Side-chain chemistry of a minibinder against peptidoglycan lytic protein P45

A binder to this site on peptidoglycan lytic protein P45 of Fructilactobacillus florum had to cover nonpolar side chains without stranding the amides, charges and backbone groups among them. Burying a nonpolar surface is generally favorable, whereas burying a polar group without a partner carries a cost. All effects on binding described here, like the structures, came from computation and not from experiment.

Target sequence: MHYTNYAGQDRWVAKIGGTSGTSVANPEATNNQSGSYTVSSPQNVRNDATTSASITGQLNVGDTISYDKTRAADGYTWLHYTNYAGQDRWIAQLNSSYAVQQSNNSNTAQTALRVASAQAGNSYAWGGSSPASGFDCSGLIYYAYQQAGKTVPRTAAGQLAASQRISQQQAQTGDLVFFQNGSGVYHSGFYLGNGRMLDAQNRGVIYNDLMAYFPGQVFFGRLS

Starting binder, 84 residues: DAVDPEDLTLLQMLRRLYDYMYRYVNEAENMSREEQRAFFRKLLDEFLEKKLSKKNRDKFYAELDEKKRAQLVDFYIDMVYGPQ

The binder's first helix lay across target N194, G195 and M211, and its fourth helix along the target segment from L210 to F220. Each step altered the working design, the best so far, and was compared with it. In the text, residues numbered up to 84 are the binder's and higher numbers are the target's.

The first step made four substitutions: V to D at position 3, Q to E at 71, F to Y at 75 and V to F at 80. F75, in the fourth helix, lay against target M211, Y213 through G216, and V218. Q71 touched F214, while V3 and V80 only grazed the target. The modelled interface improved, and this became the working design. In a shifted pose, Y75 kept most of the ring's packing and formed hydrogen bonds to the backbone of target L210 and F214. Its hydroxyl plausibly helped, although no single substitution could be credited.

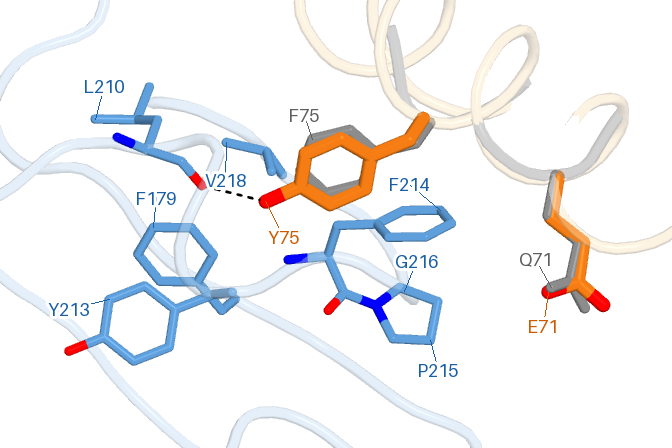
F to Y at position 75 and Q to E at 71 near target L210, F214 and V218, with old side chains gray (laid onto the new pose), new ones orange and target residues blue. Dashes in these pictures mark polar contacts in a single prediction; some don't hold up in repeat predictions, and the text doesn't count them.

The second step changed D to E at position 4, a loop residue with no steady contact, and L to Q at 72, which rested on target F214. The variant came out far behind in the prediction. Q72 made no lasting contact, and as the binder moved, E71 and Y75 also lost interactions with F214. An amide was probably a poor replacement for leucine against an aromatic ring.

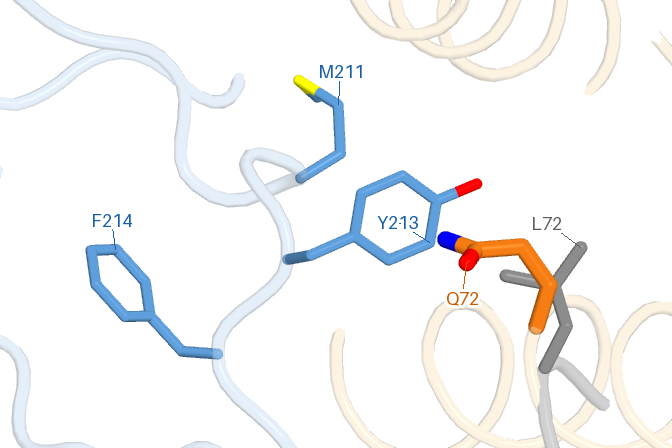
L to Q at position 72, with target M211, Y213 and F214.

Next came R to Q at position 15 and P to F at 83. R15, in the first helix, formed a salt bridge with target D209 and hydrogen bonds with N194, and lay near the like-charged R196. P83, in the terminal loop, sat against Q217 and F219. The pair was predicted to be strongly deleterious, and no reliable pose emerged. Loss of the salt bridge was a likely cause, though the bulkier residue at 83 may have contributed.

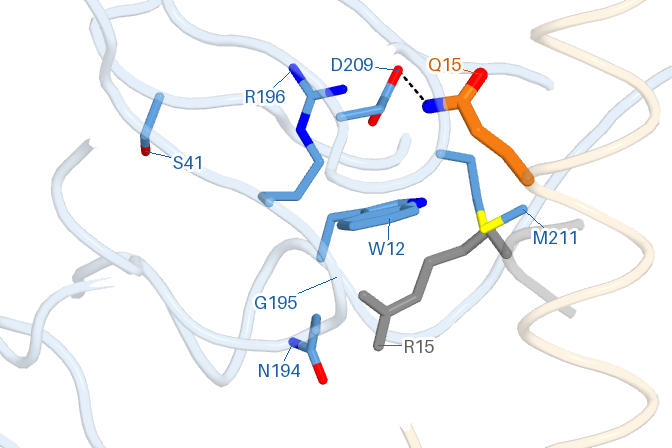
R to Q at position 15, with target N194, R196 and D209.

The fourth step was a lone substitution, Y to D at position 75, where the tyrosine lay among target residues 213 to 218 and bonded to the backbone. By the model, this variant was much less likely to bind, and it could not be placed with confidence. Aspartate presumably lacked the surface to fill this largely nonpolar recess and brought a charge that was costly to bury.

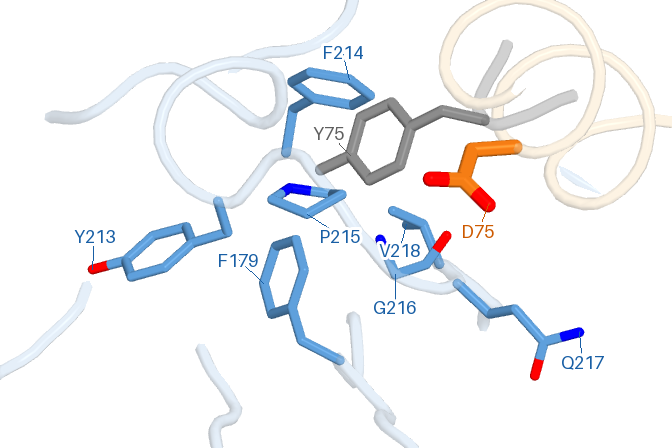
Y to D at position 75, laid onto the earlier pose, with target Y213, F214 and V218.

The fifth step changed E to M at position 6, a loop residue without a stable target partner. The substitution was predicted to be neutral and was not kept. The pose moved, but M6 found no partner either, so its nonpolar surface apparently had nothing to cover.

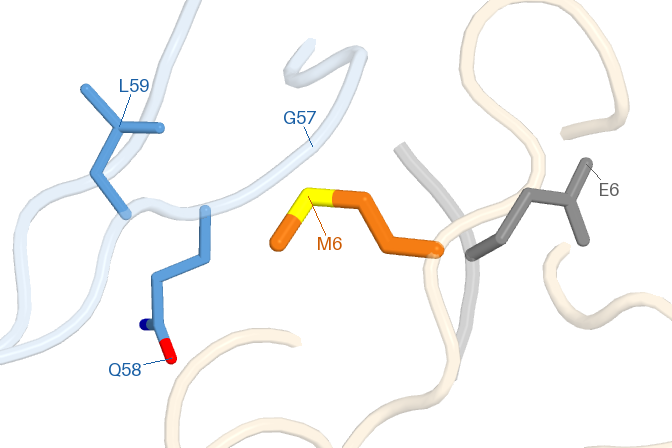
E to M at position 6, with the old binder laid onto the new pose and target G57, Q58 and L59.

The sixth step combined P to S at position 5, Y to F at 18, E to D at 71 and P to K at 83. Y18, in the first helix, covered target N194, G195 and M211 and hydrogen-bonded to Q168 and the G195 backbone. P5 had no steady contact, E71 touched F214, and P83 touched Q217 and F219. The modelled interface deteriorated sharply. F18 kept the packing but lost both hydrogen bonds, K83 lost F219, and R15 rearranged its contacts. The missing hydroxyl was one plausible cause among several.

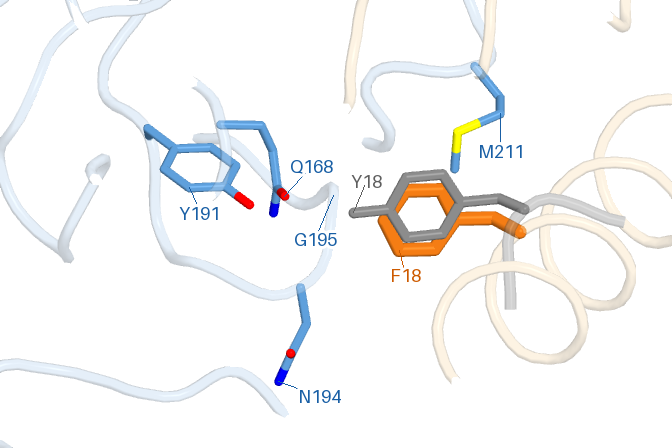
Y to F at position 18, with target Q168, N194, G195 and M211.

The seventh step introduced P to L at position 5, which had no regular partner, and Y to H at 81, which brushed target Q169. Together they were expected to hurt. The contacts were essentially unchanged and offered no explanation.

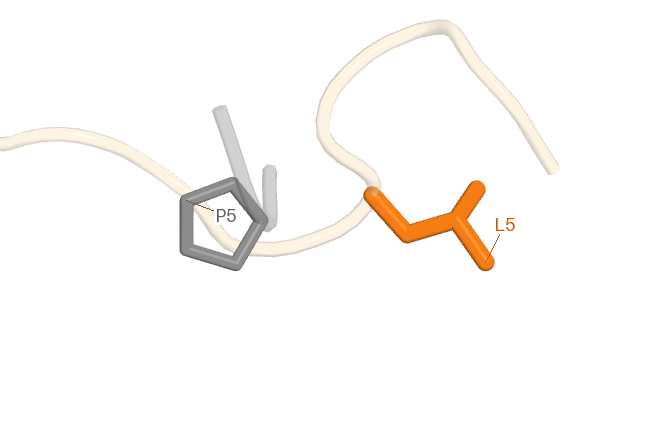
P to L at position 5, with the old binder laid onto the new pose and no target residue close enough to draw.

In the eighth step, R to M at position 15 accompanied Y to F at 18, the residues that bonded to target D209 and N194 and to Q168 and G195, respectively. The design fell far behind in the prediction and had no dependable pose. Both replacements preserved bulk while removing polar groups, suggesting that nonpolar packing alone was insufficient along this helix.

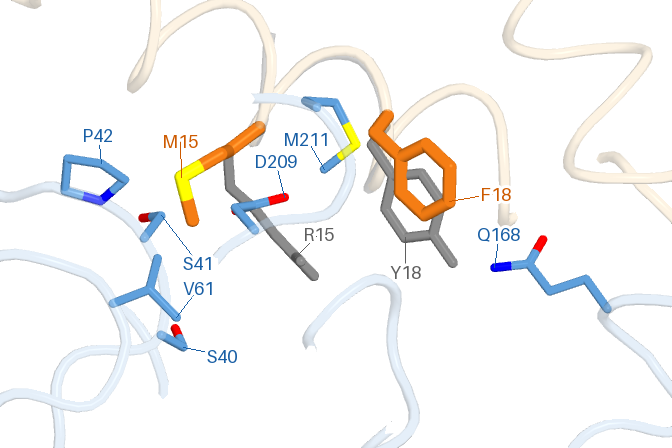
R to M at position 15 and Y to F at 18, laid onto the earlier pose, with target Q168, D209 and M211.

The ninth step paired R to Q at position 15, the partner of target D209, with P to D at 83, beside Q217 and F219. This was predicted to be highly deleterious. Q15 only grazed D209, and Y18 lost its hold on M211. D83 formed a salt bridge with target R165, which apparently could not make up for the interactions lost.

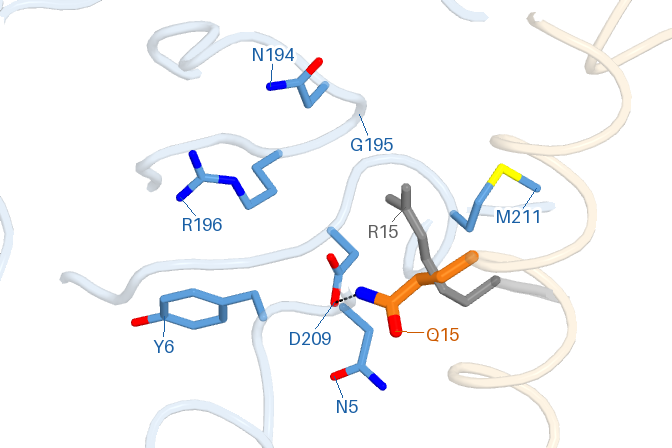
R to Q at position 15, with target N194, G195, R196 and D209.

The tenth step made L to F at position 8, Y to V at 18, E to R at 29 and E to D at 71. Y18 held target Q168, N194, G195 and M211, and E71 touched F214; E29 skimmed Q169, and L8 had no steady contact. Binding became far less likely by the model, which gave no trustworthy pose. Valine offered neither the ring nor the hydroxyl of Y18, a possible cause that the accompanying changes left unconfirmed.

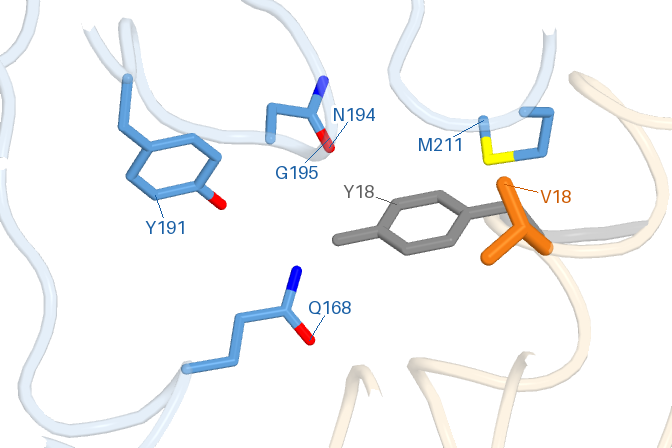
Y to V at position 18, laid onto the earlier pose, with target Q168, G195 and M211.

The eleventh step comprised Y to R at position 22, V to K at 25, Y to F at 75 and P to D at 83. Y22 and V25 lay by target Q168 and Q169, Y75 bonded to the L210 and F214 backbone, and P83 rested on Q217 and F219. The modelled interface deteriorated. R22 gained a hydrogen bond to N194, K25 one to Q168, and D83 a salt bridge with R165, but F75 lost the backbone bonds. Polar contacts at the rim, where water competes, may have been worth less than those more sheltered bonds.

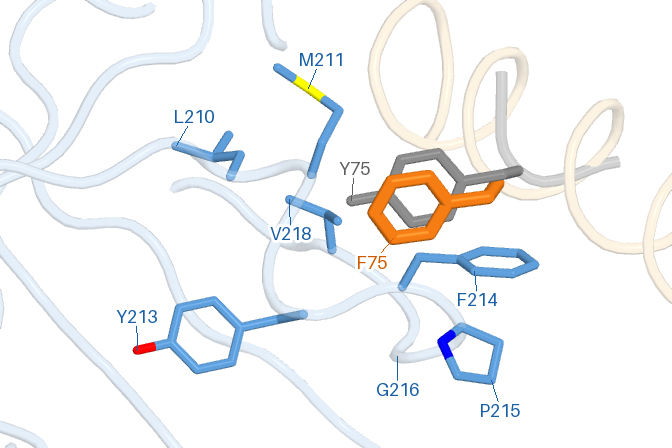
Y to F at position 75, with target L210, Y213, F214 and V218.

The twelfth step changed D to E at position 45, in the second helix and without steady contact, and Y to V at 76, which lay on target M211. The pair was predicted to be beneficial and entered the working design. V76 still touched M211, and Y75 now reached it too, although R15 left M211 and Y18 lost its bond to G195. The smaller residue may have let the fourth helix settle better, but its effect was not isolated.

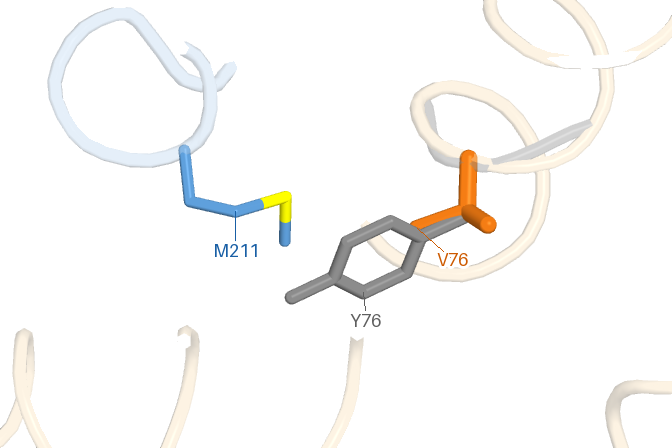
Y to V at position 76, with the old binder laid onto the new pose and target M211.

The thirteenth step changed only D to S at position 78, a fourth-helix residue in glancing contact with target Q217 and V218. It came out ahead in the prediction and was carried forward. S78 packed against Q217 and hydrogen-bonded to the V218 backbone. Y75 gave up its bond to F214 but gained packing with F179 and L210, and binder L64 reached F214. A small, neutral hydroxyl probably suited this strand better than a carboxylate, which is harder to strip of water.

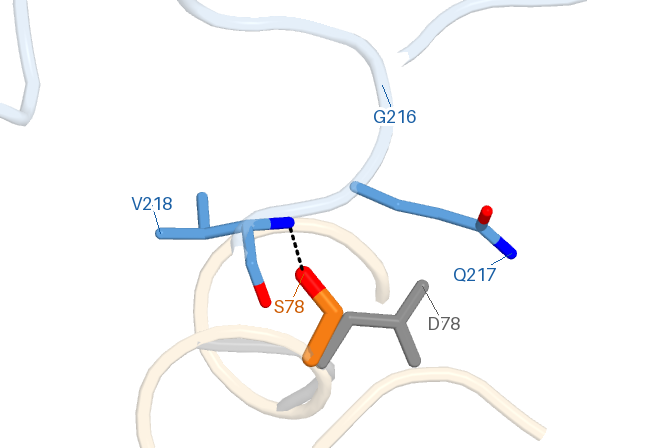
D to S at position 78, with the old binder laid onto the new pose and target G216, Q217 and V218.

The fourteenth step made V to M at position 76, against target M211, and M to Y at 79, against Q168, L210, V218 and F220. These substitutions were expected to hurt considerably. Y79 added hydrogen bonds to target Y191 and the G195 backbone, but the pose shifted, Y18 lost Q168 and G195, and Y75 lost its packing on L210. The new ring seemed to compete with Y18 for the same space.

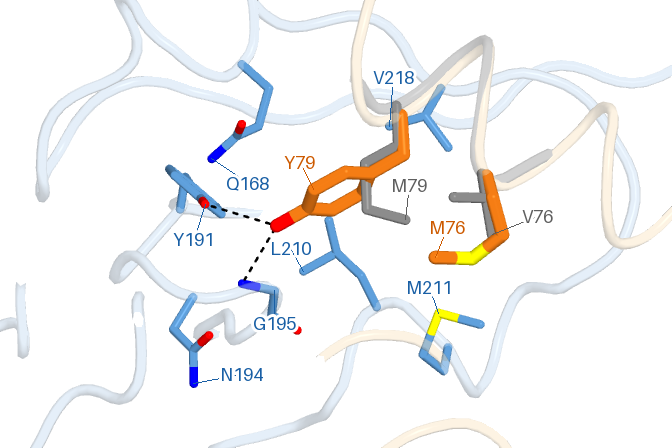
M to Y at position 79 and V to M at 76, with the old binder laid onto the new pose and target Y191, G195, L210 and M211.

The fifteenth step combined Y to F at position 75 with S to D at 78, residues bonded to the backbone of target L210 and V218, respectively. The variant was less likely to bind, by the model. Both bonds disappeared, F75 did not reach F179 or L210, and D78 barely met the strand. This fitted a preference for the two hydroxyls, although the share due to position 75 remained unknown.

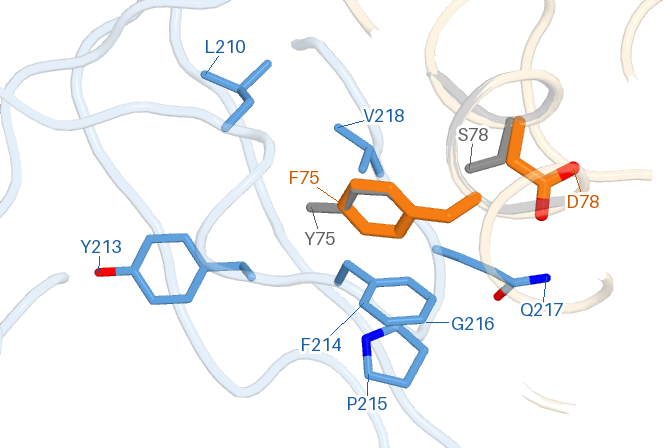
Y to F at position 75 and S to D at 78, with the old binder laid onto the new pose and target L210, Q217 and V218.

The sixteenth step introduced V to I at position 25, L to I at 64, E to D at 71 and Y to N at 75. V25 and E71 made only faint contacts, L64 lay on target F214, and Y75 filled the recess by F179 and L210. The predicted effect was severely deleterious, with no well-defined pose. Like aspartate earlier, asparagine was probably too small and polar for position 75, though the other changes could have added to the loss.

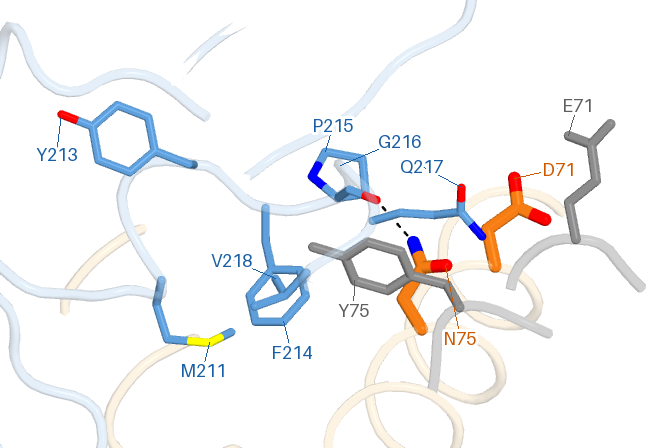
Y to N at position 75 and E to D at 71, with target Y213, F214, P215 and V218.

The seventeenth step changed R to K at position 23, a first-helix residue with no persistent target contact. The prediction was essentially unchanged, and the substitution was not retained. K23 kept the charge and likewise stayed clear of the target.

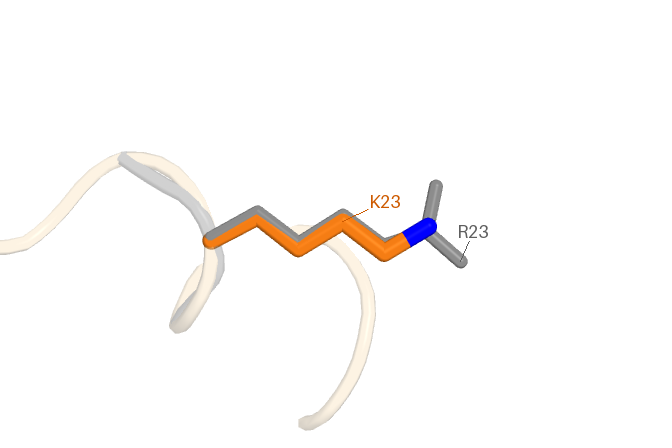
R to K at position 23, with the old binder laid onto the new pose and no target residue close enough to draw.

The best design overall was that of the thirteenth step, which also carried the substitutions of the first and twelfth. It came out far ahead of the starting binder in the prediction, with a confidently modelled interface.

Final binder: DADDPEDLTLLQMLRRLYDYMYRYVNEAENMSREEQRAFFRKLLEEFLEKKLSKKNRDKFYAELDEKKRAELVDYVISMFYGPQ

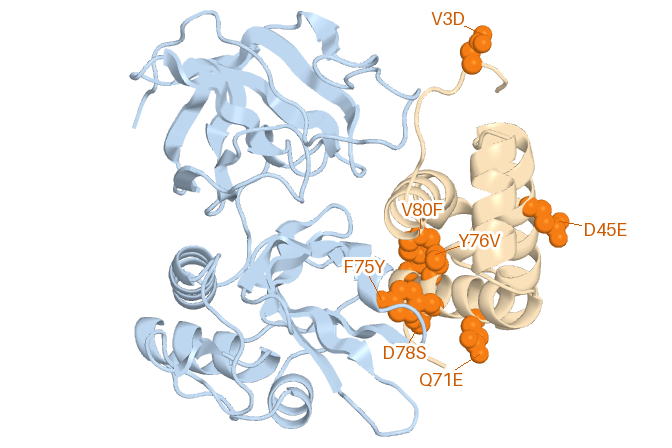
The whole final complex, with the target pale blue, the binder pale orange and side chains that differ from the start as orange spheres.

The predictions favored an aromatic residue at binder position 75, apparently best as a tyrosine bonding to the target L210 backbone, and a serine at 78 bonding to the V218 backbone. Around these lay modest nonpolar side chains: L64 and L72 on target F214, V76 on M211, M79 against L210, V218 and F220, and P83 on Q217 and F219. In the first helix, L11 and L14 covered M211, and the predictions favored keeping R15 opposite D209 and Y18 opposite Q168, although neither was changed alone. They argued against small polar residues at 75 and aspartate at 78 and, less certainly, against a polar residue at 72, added bulk at 76 and 79, and trading established contacts for new polar ones at the rim.